The target was the Fe-S cluster assembly protein HesB from Paenibacillaceae.

Target sequence: MDFKMISKNAQYAAEDVLKSHIETAYRAAVGDDACEVSIASAIFDKDGVSFKAIALIFDQGGTIDFTGLIDFDLNVMLLLPEG

Starting minibinder sequence: SAIEGFIENLEKAIEIVDNAPESEDPNDVIQRIRELLERFIEENPEHADILQQIVARLTVQLKQAVKEGGPNIREKMKAVLRRVIKDAKEALAQ

Predicted starting complex, target first:
């Protein structure tokens, strides 16, 4: 009996939710709306979600890797690189 | 099968949403759904890791419906549950 496809579909749906919240939090933290965030990975556990994400910066190009946590109330805590 | 049992418990989760008093905090409804599904996980320990992941991902989607708010919270919650039921029925058909 195989739950893998059920789990994968749930992951895609959840990541769409998470991407929106992470992107909003990132834009607010850096003060720059000219960027787009994608999720590189997410680990779901009983207390929330640990994620790795990539910000694509429109004006100057390039990307910024960052990590963070999202709890099940969808509160985002970012761990941005220094600078 | 374990997938058939999962579908039955998701249908019970929909009944929890439908039967909850209109004034009840939707976060408490979500907690009752989580407790129901956690009992199913305890009954199916051979699938515990993947079921825990599914429930966590489902919780994110349910909490999003609550955070969006508005008059359709319960219909949004049921739509989330119904999508998972649809996926589970498709898995049975394969």
């Amino acid at each position: 009996m195989d739950f893998k496809m059920i789990s994968k579909n749930a992951q895609y749906a959840a990541e769409d939710v998470l991407k929106s919240h992470i992107e909003t939090a990132y834009r607010a933290a850096v003060g720059d709306d000219a960027c787009e965030v994608s999720i590189a990975s997410a680990i779901f556990d009983k207390d929330g979600v640990s994620f790795k994400a990539i910000a694509l910066i429109f004006d100057q190009g390039g990307t910024i890797d960052f990590t963070g946590l999202i709890d099940f109330d969808l509160n985002v805590m970012l761990l941005l690189p220094e600078g | 099968s374990a997938i058939e049992g999962f579908i039955e418990n998701l249908e019970k989760a929909i009944e929890i949403v439908d039967n909850a008093p209109e004034s009840e905090d939707p976060n408490d409804v979500i907690q009752r759904i989580r407790e129901l599904l956690e009992r199913f996980i305890e009954e199916n320990p051979e699938h515990a890791d993947i079921l825990q992941q599914i429930v966590a991902r489902l919780t994110v989607q349910l909490k999003q419906a609550v955070k969006e708010g508005g008059p359709n919270i319960r219909e949004k919650m049921k739509a989330v549950l119904r999508r998972v039921i649809k996926d589970a029925k498709e898995a049975l058909a394969q």

All structures and binding outcomes described here were predicted by computation, not measured.

The first trial applied Val60Ala to the starting design, the initial parent. Val60, on the binder's third helix, contacted target Ala14, Val17, Leu18, Phe44 and Phe72. In this binder, the edit sharply reduced predicted binding. Ala60 reached only Phe72, suggesting that a methyl group was too small to fill this hydrophobic pocket.

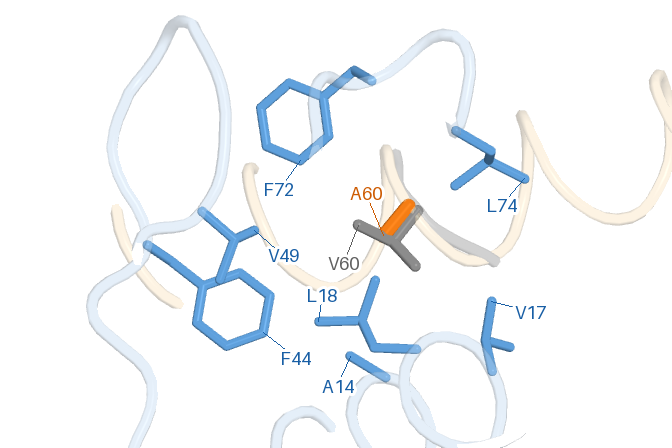
Val60Ala near target Ala14, Val17, Leu18, Phe44 and Phe72, with the old side chain gray, the new one orange and target residues blue. Here and below, any dashes link polar atoms that lie close in one sampled model; the discussion ignores those that don't recur across predictions.

Trial 2 combined Ile3Phe/Ala91Gly. Ile3, on the first helix, touched target Met1 and Phe3, while Ala91, on the fourth, touched target Ile6. When both edits were applied, predicted binding went down. The new phenylalanine met target Asp2, Phe3 and Ile6, Gly91 had no lasting contact, and binder Arg57 lost its hydrogen bonds to target Ser7. Either the bulky ring or the helix-weakening glycine could have been responsible.

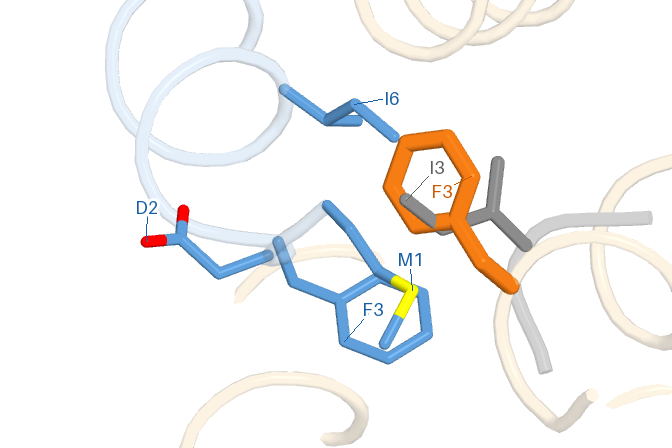
Ile3Phe beside target Met1, Asp2, Phe3 and Ile6.

Trial 3 introduced Arg34Lys/Arg57Leu. Arg34, on the second helix, only grazed target Lys46 and Phe72. Arg57, on the third, hydrogen-bonded to the backbone and side chain of target Ser7 and lay against Ala10, Gln11, Ala14 and Phe44. The modelled complex was about as stable as before, and the parent was retained. Lys34 made no persistent contact. Leu57 kept the packing without the hydrogen bonds, while binder Gln53 gained a bond to target Gln11. Nonpolar contact may therefore have supplied much of the value of position 57.

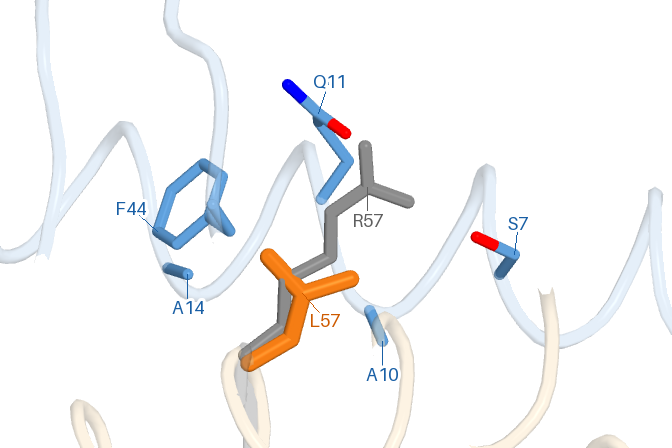
Arg57Leu with target Ser7, Ala10, Gln11, Ala14 and Phe44.

Trial 4 tested Ile54Trp, at a third-helix position resting on target Phe3, Ile6 and Ser7. The variant was predicted to be a worse binder than the parent. Trp54 touched Phe3, Ile6 and Ala10, but target Ser7 lost its contacts with binder positions 50, 54 and 57. The large indole probably disturbed a close fit against the target helix.

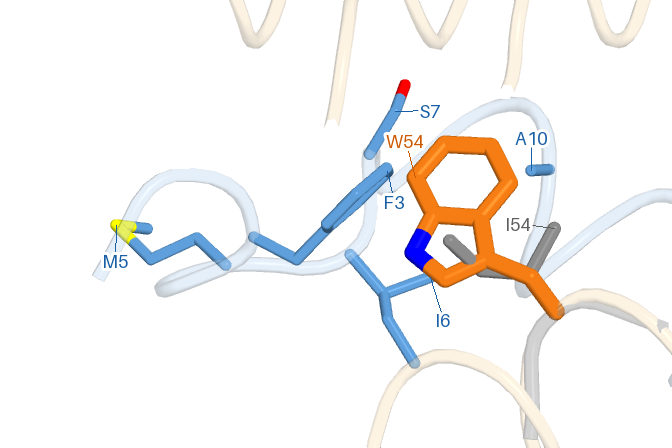
Ile54Trp near target Phe3, Ile6, Ser7 and Ala10.

Trial 5 made Ile50Trp, one helical turn earlier, where isoleucine contacted target Phe3, Lys4 and Ser7. With this edit in place, the binder was expected to bind less well. Trp50 had the same partners, so the contacts did not explain the decline, although the added bulk evidently found no new ones.

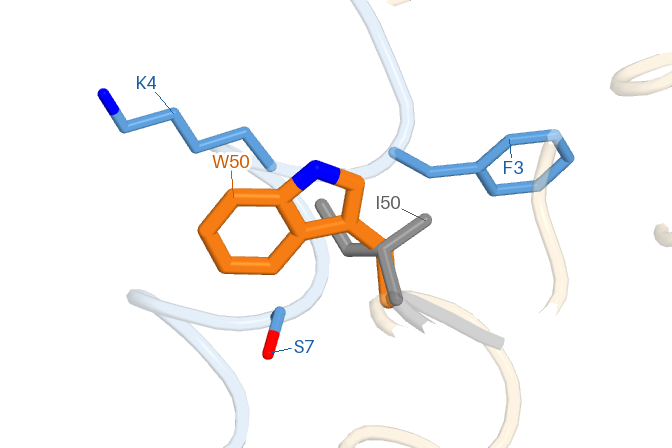
Ile50Trp beside target Phe3, Lys4 and Ser7.

Trial 6 examined Leu51Ile, at a third-helix residue whose only partner was target Phe3. The computed outcome was essentially flat for binding, and the edit was not kept. Ile51 still touched Phe3, although binder Lys67 lost a hydrogen bond to the backbone of target Asp73. An aliphatic side chain of equal size apparently served about as well.

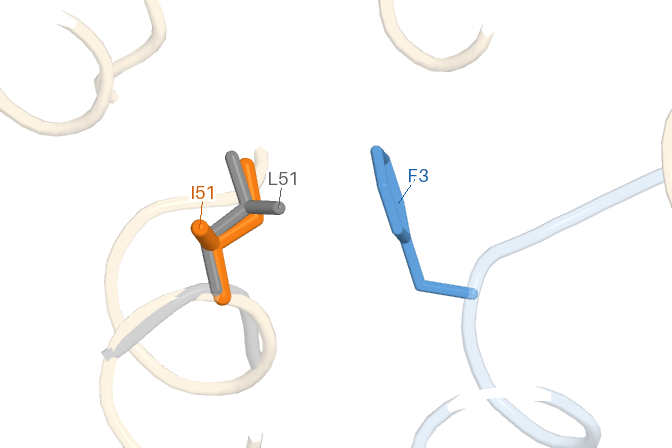
Leu51Ile next to target Phe3.

Trial 7 paired Phe6Leu/Thr59Ile. Phe6, on the first helix, lay against target Phe3, and Thr59, on the third, against target Phe72. Together the edits reduced predicted binding. Leu6 touched target Phe3 and Ile6, and Ile59 stayed on Phe72, but binder Val60 lost target Leu18 and binder Arg57 lost its bond to the target Ser7 backbone. Removing an aromatic partner of Phe3 may have been costly, though neither edit was tested alone.

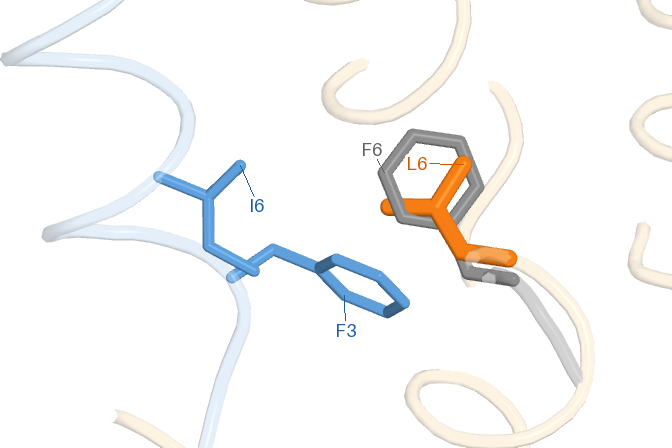
Phe6Leu with target Phe3 and Ile6.

Trial 8 introduced Ala2Leu/Leu51Trp, enlarging residues on the first and third helices that both touched target Phe3. With these applied, predicted binding fell steeply. The complex could not be modelled reliably, so no new contacts could be assigned. Crowding around Phe3 was a possible cause, from either edit or both.

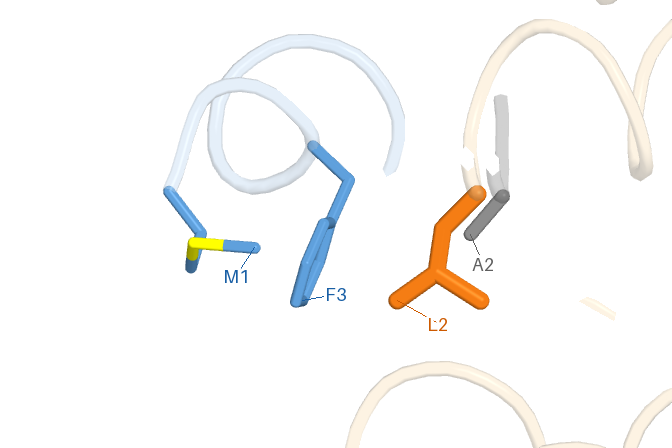
Ala2Leu near target Met1 and Phe3.

Trial 9 applied Leu51Lys to the same leucine bordering target Phe3. The resulting complex was predicted to be less stable. Lys51 still reached Phe3, while binder Ile3 lost target Met1. A charged group was probably ill suited to the nonpolar cluster around the ring.

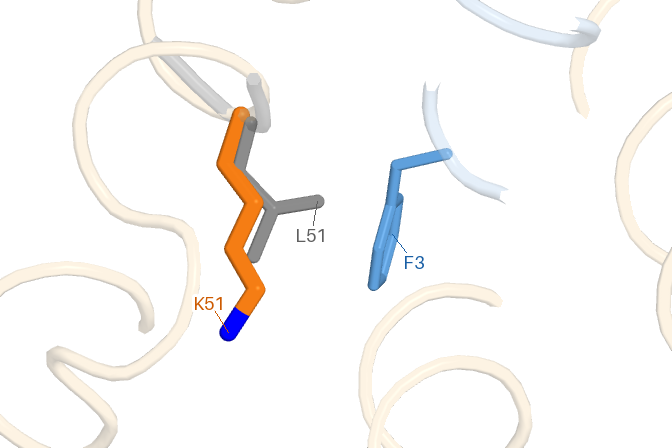
Leu51Lys beside target Phe3.

Trial 10 combined Ile3Leu/Arg34Met. Ile3 contacted target Met1 and Phe3, and Arg34 lay at the fringe of target Lys46 and Phe72. The variant was a better predicted binder than the parent and replaced it. Leu3 kept the same partners, and Met34 had no lasting contact. Binder Arg57 lost its bonds to target Ser7, and binder Ala91 lost target Ile6, so the contacts did not account for the gain. Leucine's greater helix propensity or the removal of a positive charge near Lys46 may have helped, but the edits were not separated.

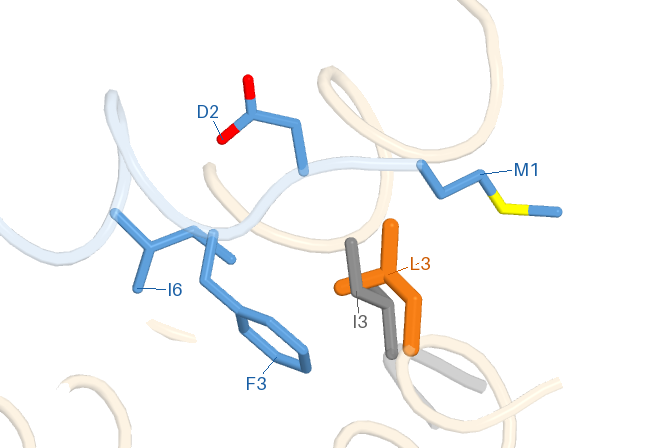
Ile3Leu with target Met1, Asp2, Phe3 and Ile6.

Trial 11 tested Ile54Met in the new parent, replacing the residue seated on target Phe3, Ile6 and Ser7. This variant was expected to bind far worse. Met54 retained those partners, and the only loss was the distant contact of binder Gln64 with target Leu74, which hardly explained so large a drop. Since tryptophan had also fared poorly, the site may have depended on isoleucine's compact, branched shape.

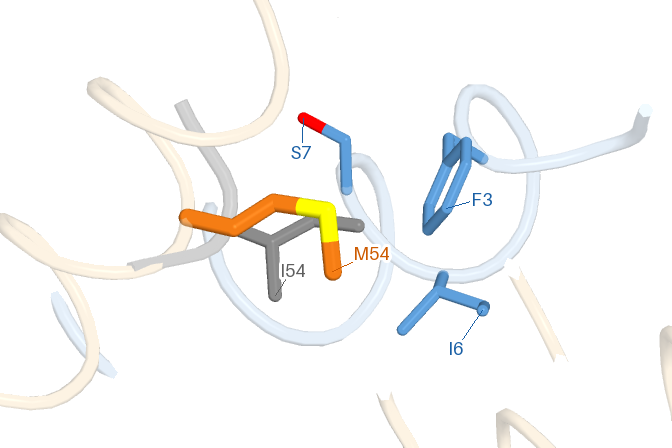
Ile54Met against target Phe3, Ile6 and Ser7.

Trial 12 made Phe6Val, replacing the binder ring that lay against target Phe3. The computed outcome was strongly negative for binding. Val6 still touched Phe3, but binder Ile54 no longer did. The smaller side chain probably left the pocket around Phe3 underfilled, consistent with the decline in the variant carrying Phe6Leu.

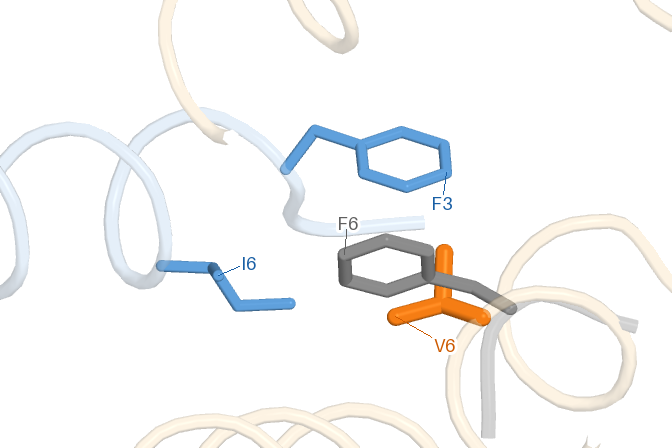
Phe6Val near target Phe3 and Ile6.

Trial 13 examined Asp87Asn, at a fourth-helix residue that touched and hydrogen-bonded to target Asn9. The edit reduced predicted binding. Asn87 remained in contact but lost the hydrogen bond, suggesting that the charged carboxylate was a better acceptor for the target's amide.

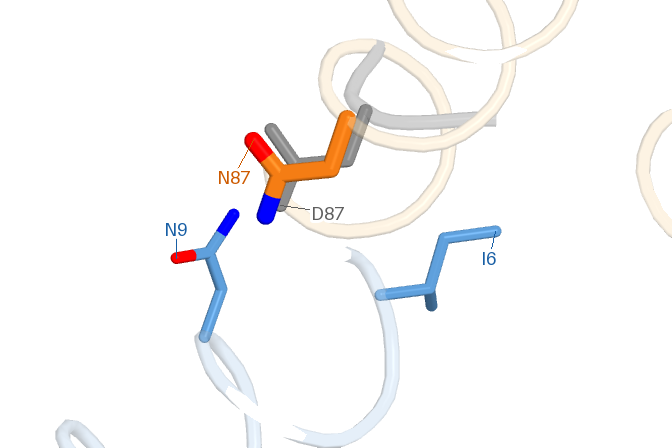
Asp87Asn with target Ile6 and Asn9.

Trial 14 introduced Asn27Ser on the second helix, where the asparagine had no persistent target contact. When this edit was applied, predicted binding went down. Ser27 made no such contact either, and the other contacts were unchanged, leaving the result unexplained.

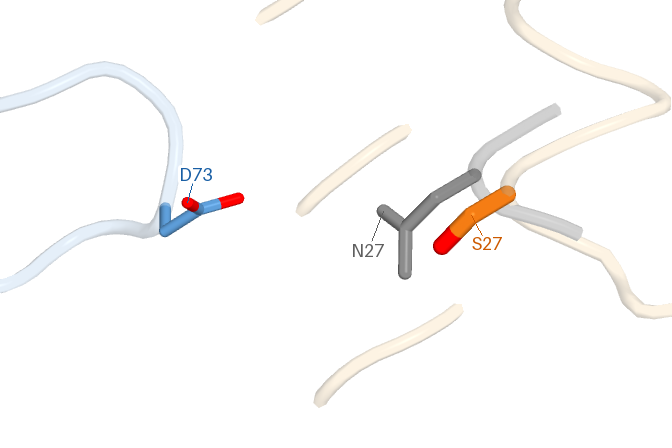
Asn27Ser shown with target Asp73.

Trial 15 paired Gln61Leu/Val84Phe. Gln61, on the third helix, touched target Ala13, while Val84, on the fourth, only brushed target Ile6. The modelled complex was more stable, and this variant became the parent. Leu61 stayed on Ala13, and Phe84 reached target Ala10. These small alanines plausibly left room for nonpolar side chains to cover the target helix, although the gain could not be assigned to either edit.

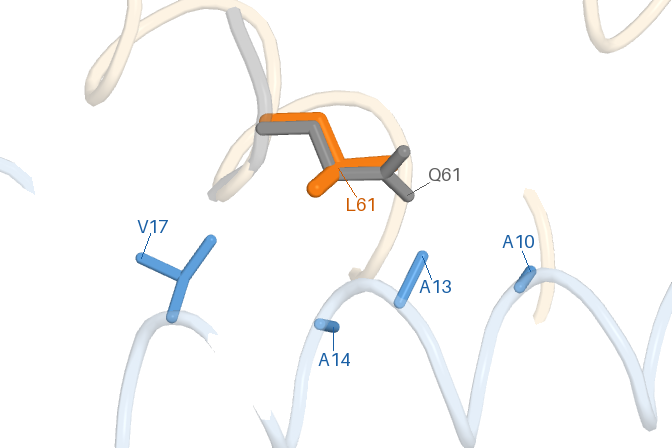
Gln61Leu near target Ala10, Ala13, Ala14 and Val17.

Trial 16 applied Leu51Phe, again at the leucine touching target Phe3. The variant was predicted to be a far worse binder than the parent. Phe51 contacted target Phe3, but binder Ala2, Leu3 and Phe6 all lost it. The added ring seemed to displace Phe3 from the first helix. Across the variants tried, position 51 appeared to suit a medium-sized aliphatic residue.

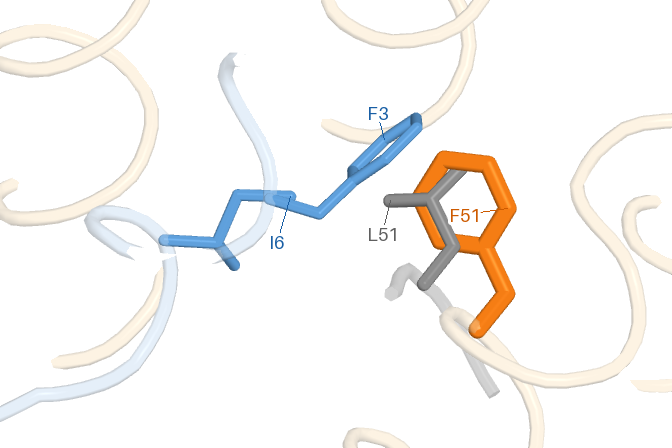
Leu51Phe next to target Phe3 and Ile6.

Trial 17 tested Arg57Lys. In this parent, Arg57 lay against target Ala10, Gln11, Ala14 and Phe44 without hydrogen bonds. With the edit in place, the binder was expected to bind better, and the change was kept. Lys57 preserved that packing and hydrogen-bonded to Gln11 and to the backbone and side chain of Ser7. Elsewhere, binder Gln52 and Ala56 gained target Lys46 and Phe72, respectively, while binder Val60 lost target Val17 and binder Lys67 lost its bond to target Asp73. The shorter side chain probably placed its amine well while retaining the nonpolar contact that leucine had also provided.

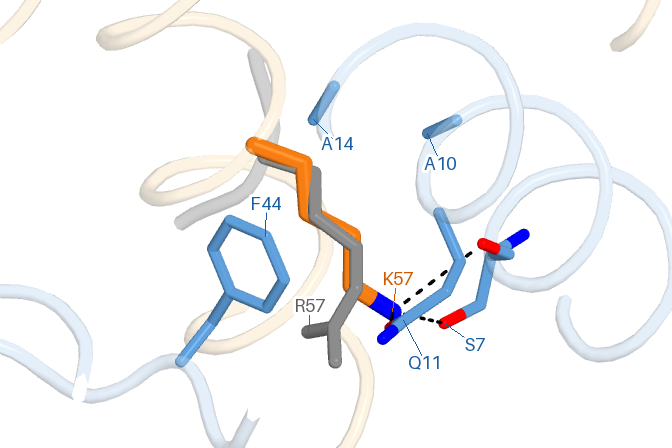
Arg57Lys with target Ser7, Ala10, Gln11, Ala14 and Phe44.

The best design carried Ile3Leu/Arg34Met/Arg57Lys/Gln61Leu/Val84Phe. It was predicted to bind far better than the starting design, and its interface was modelled with confidence.

Final sequence: SALEGFIENLEKAIEIVDNAPESEDPNDVIQRIMELLERFIEENPEHADILQQIVAKLTVLLKQAVKEGGPNIREKMKAVLRRFIKDAKEALAQ

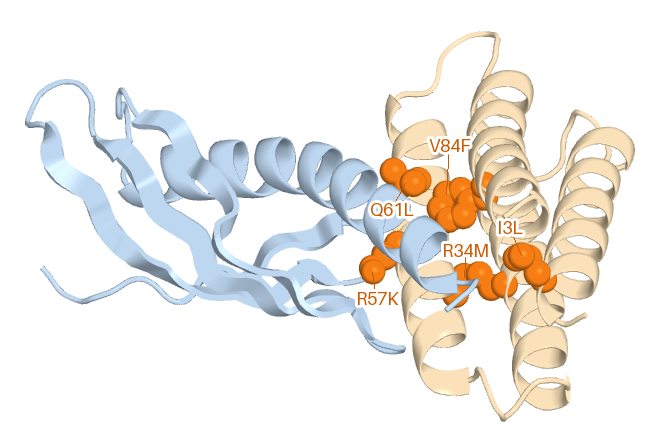
The final complex, with the target pale blue, the binder pale orange and side chains that differ from the start as orange spheres.

Overall, the predictions favored a close nonpolar fit at two target sites. Target Phe3 was best enclosed by an aromatic residue at binder position 6, isoleucine at 50 and 54, and leucine or isoleucine at 51. The pocket around target Ala14, Leu18, Phe44 and Phe72 favored valine over alanine at binder position 60. Along the intervening target helix, the preferred binder residues were Lys57, combining packing with hydrogen bonds to target Ser7 and Gln11, and Asp87, bonding to target Asn9. Binder Leu3 with Met34, and Leu61 with Phe84, were supported only as pairs. The predictions argued against shrinking binder positions 6 or 60, placing large rings at 50, 51 or 54, introducing lysine at 51 or methionine at 54, removing the carboxylate at 87, and substituting serine at 27.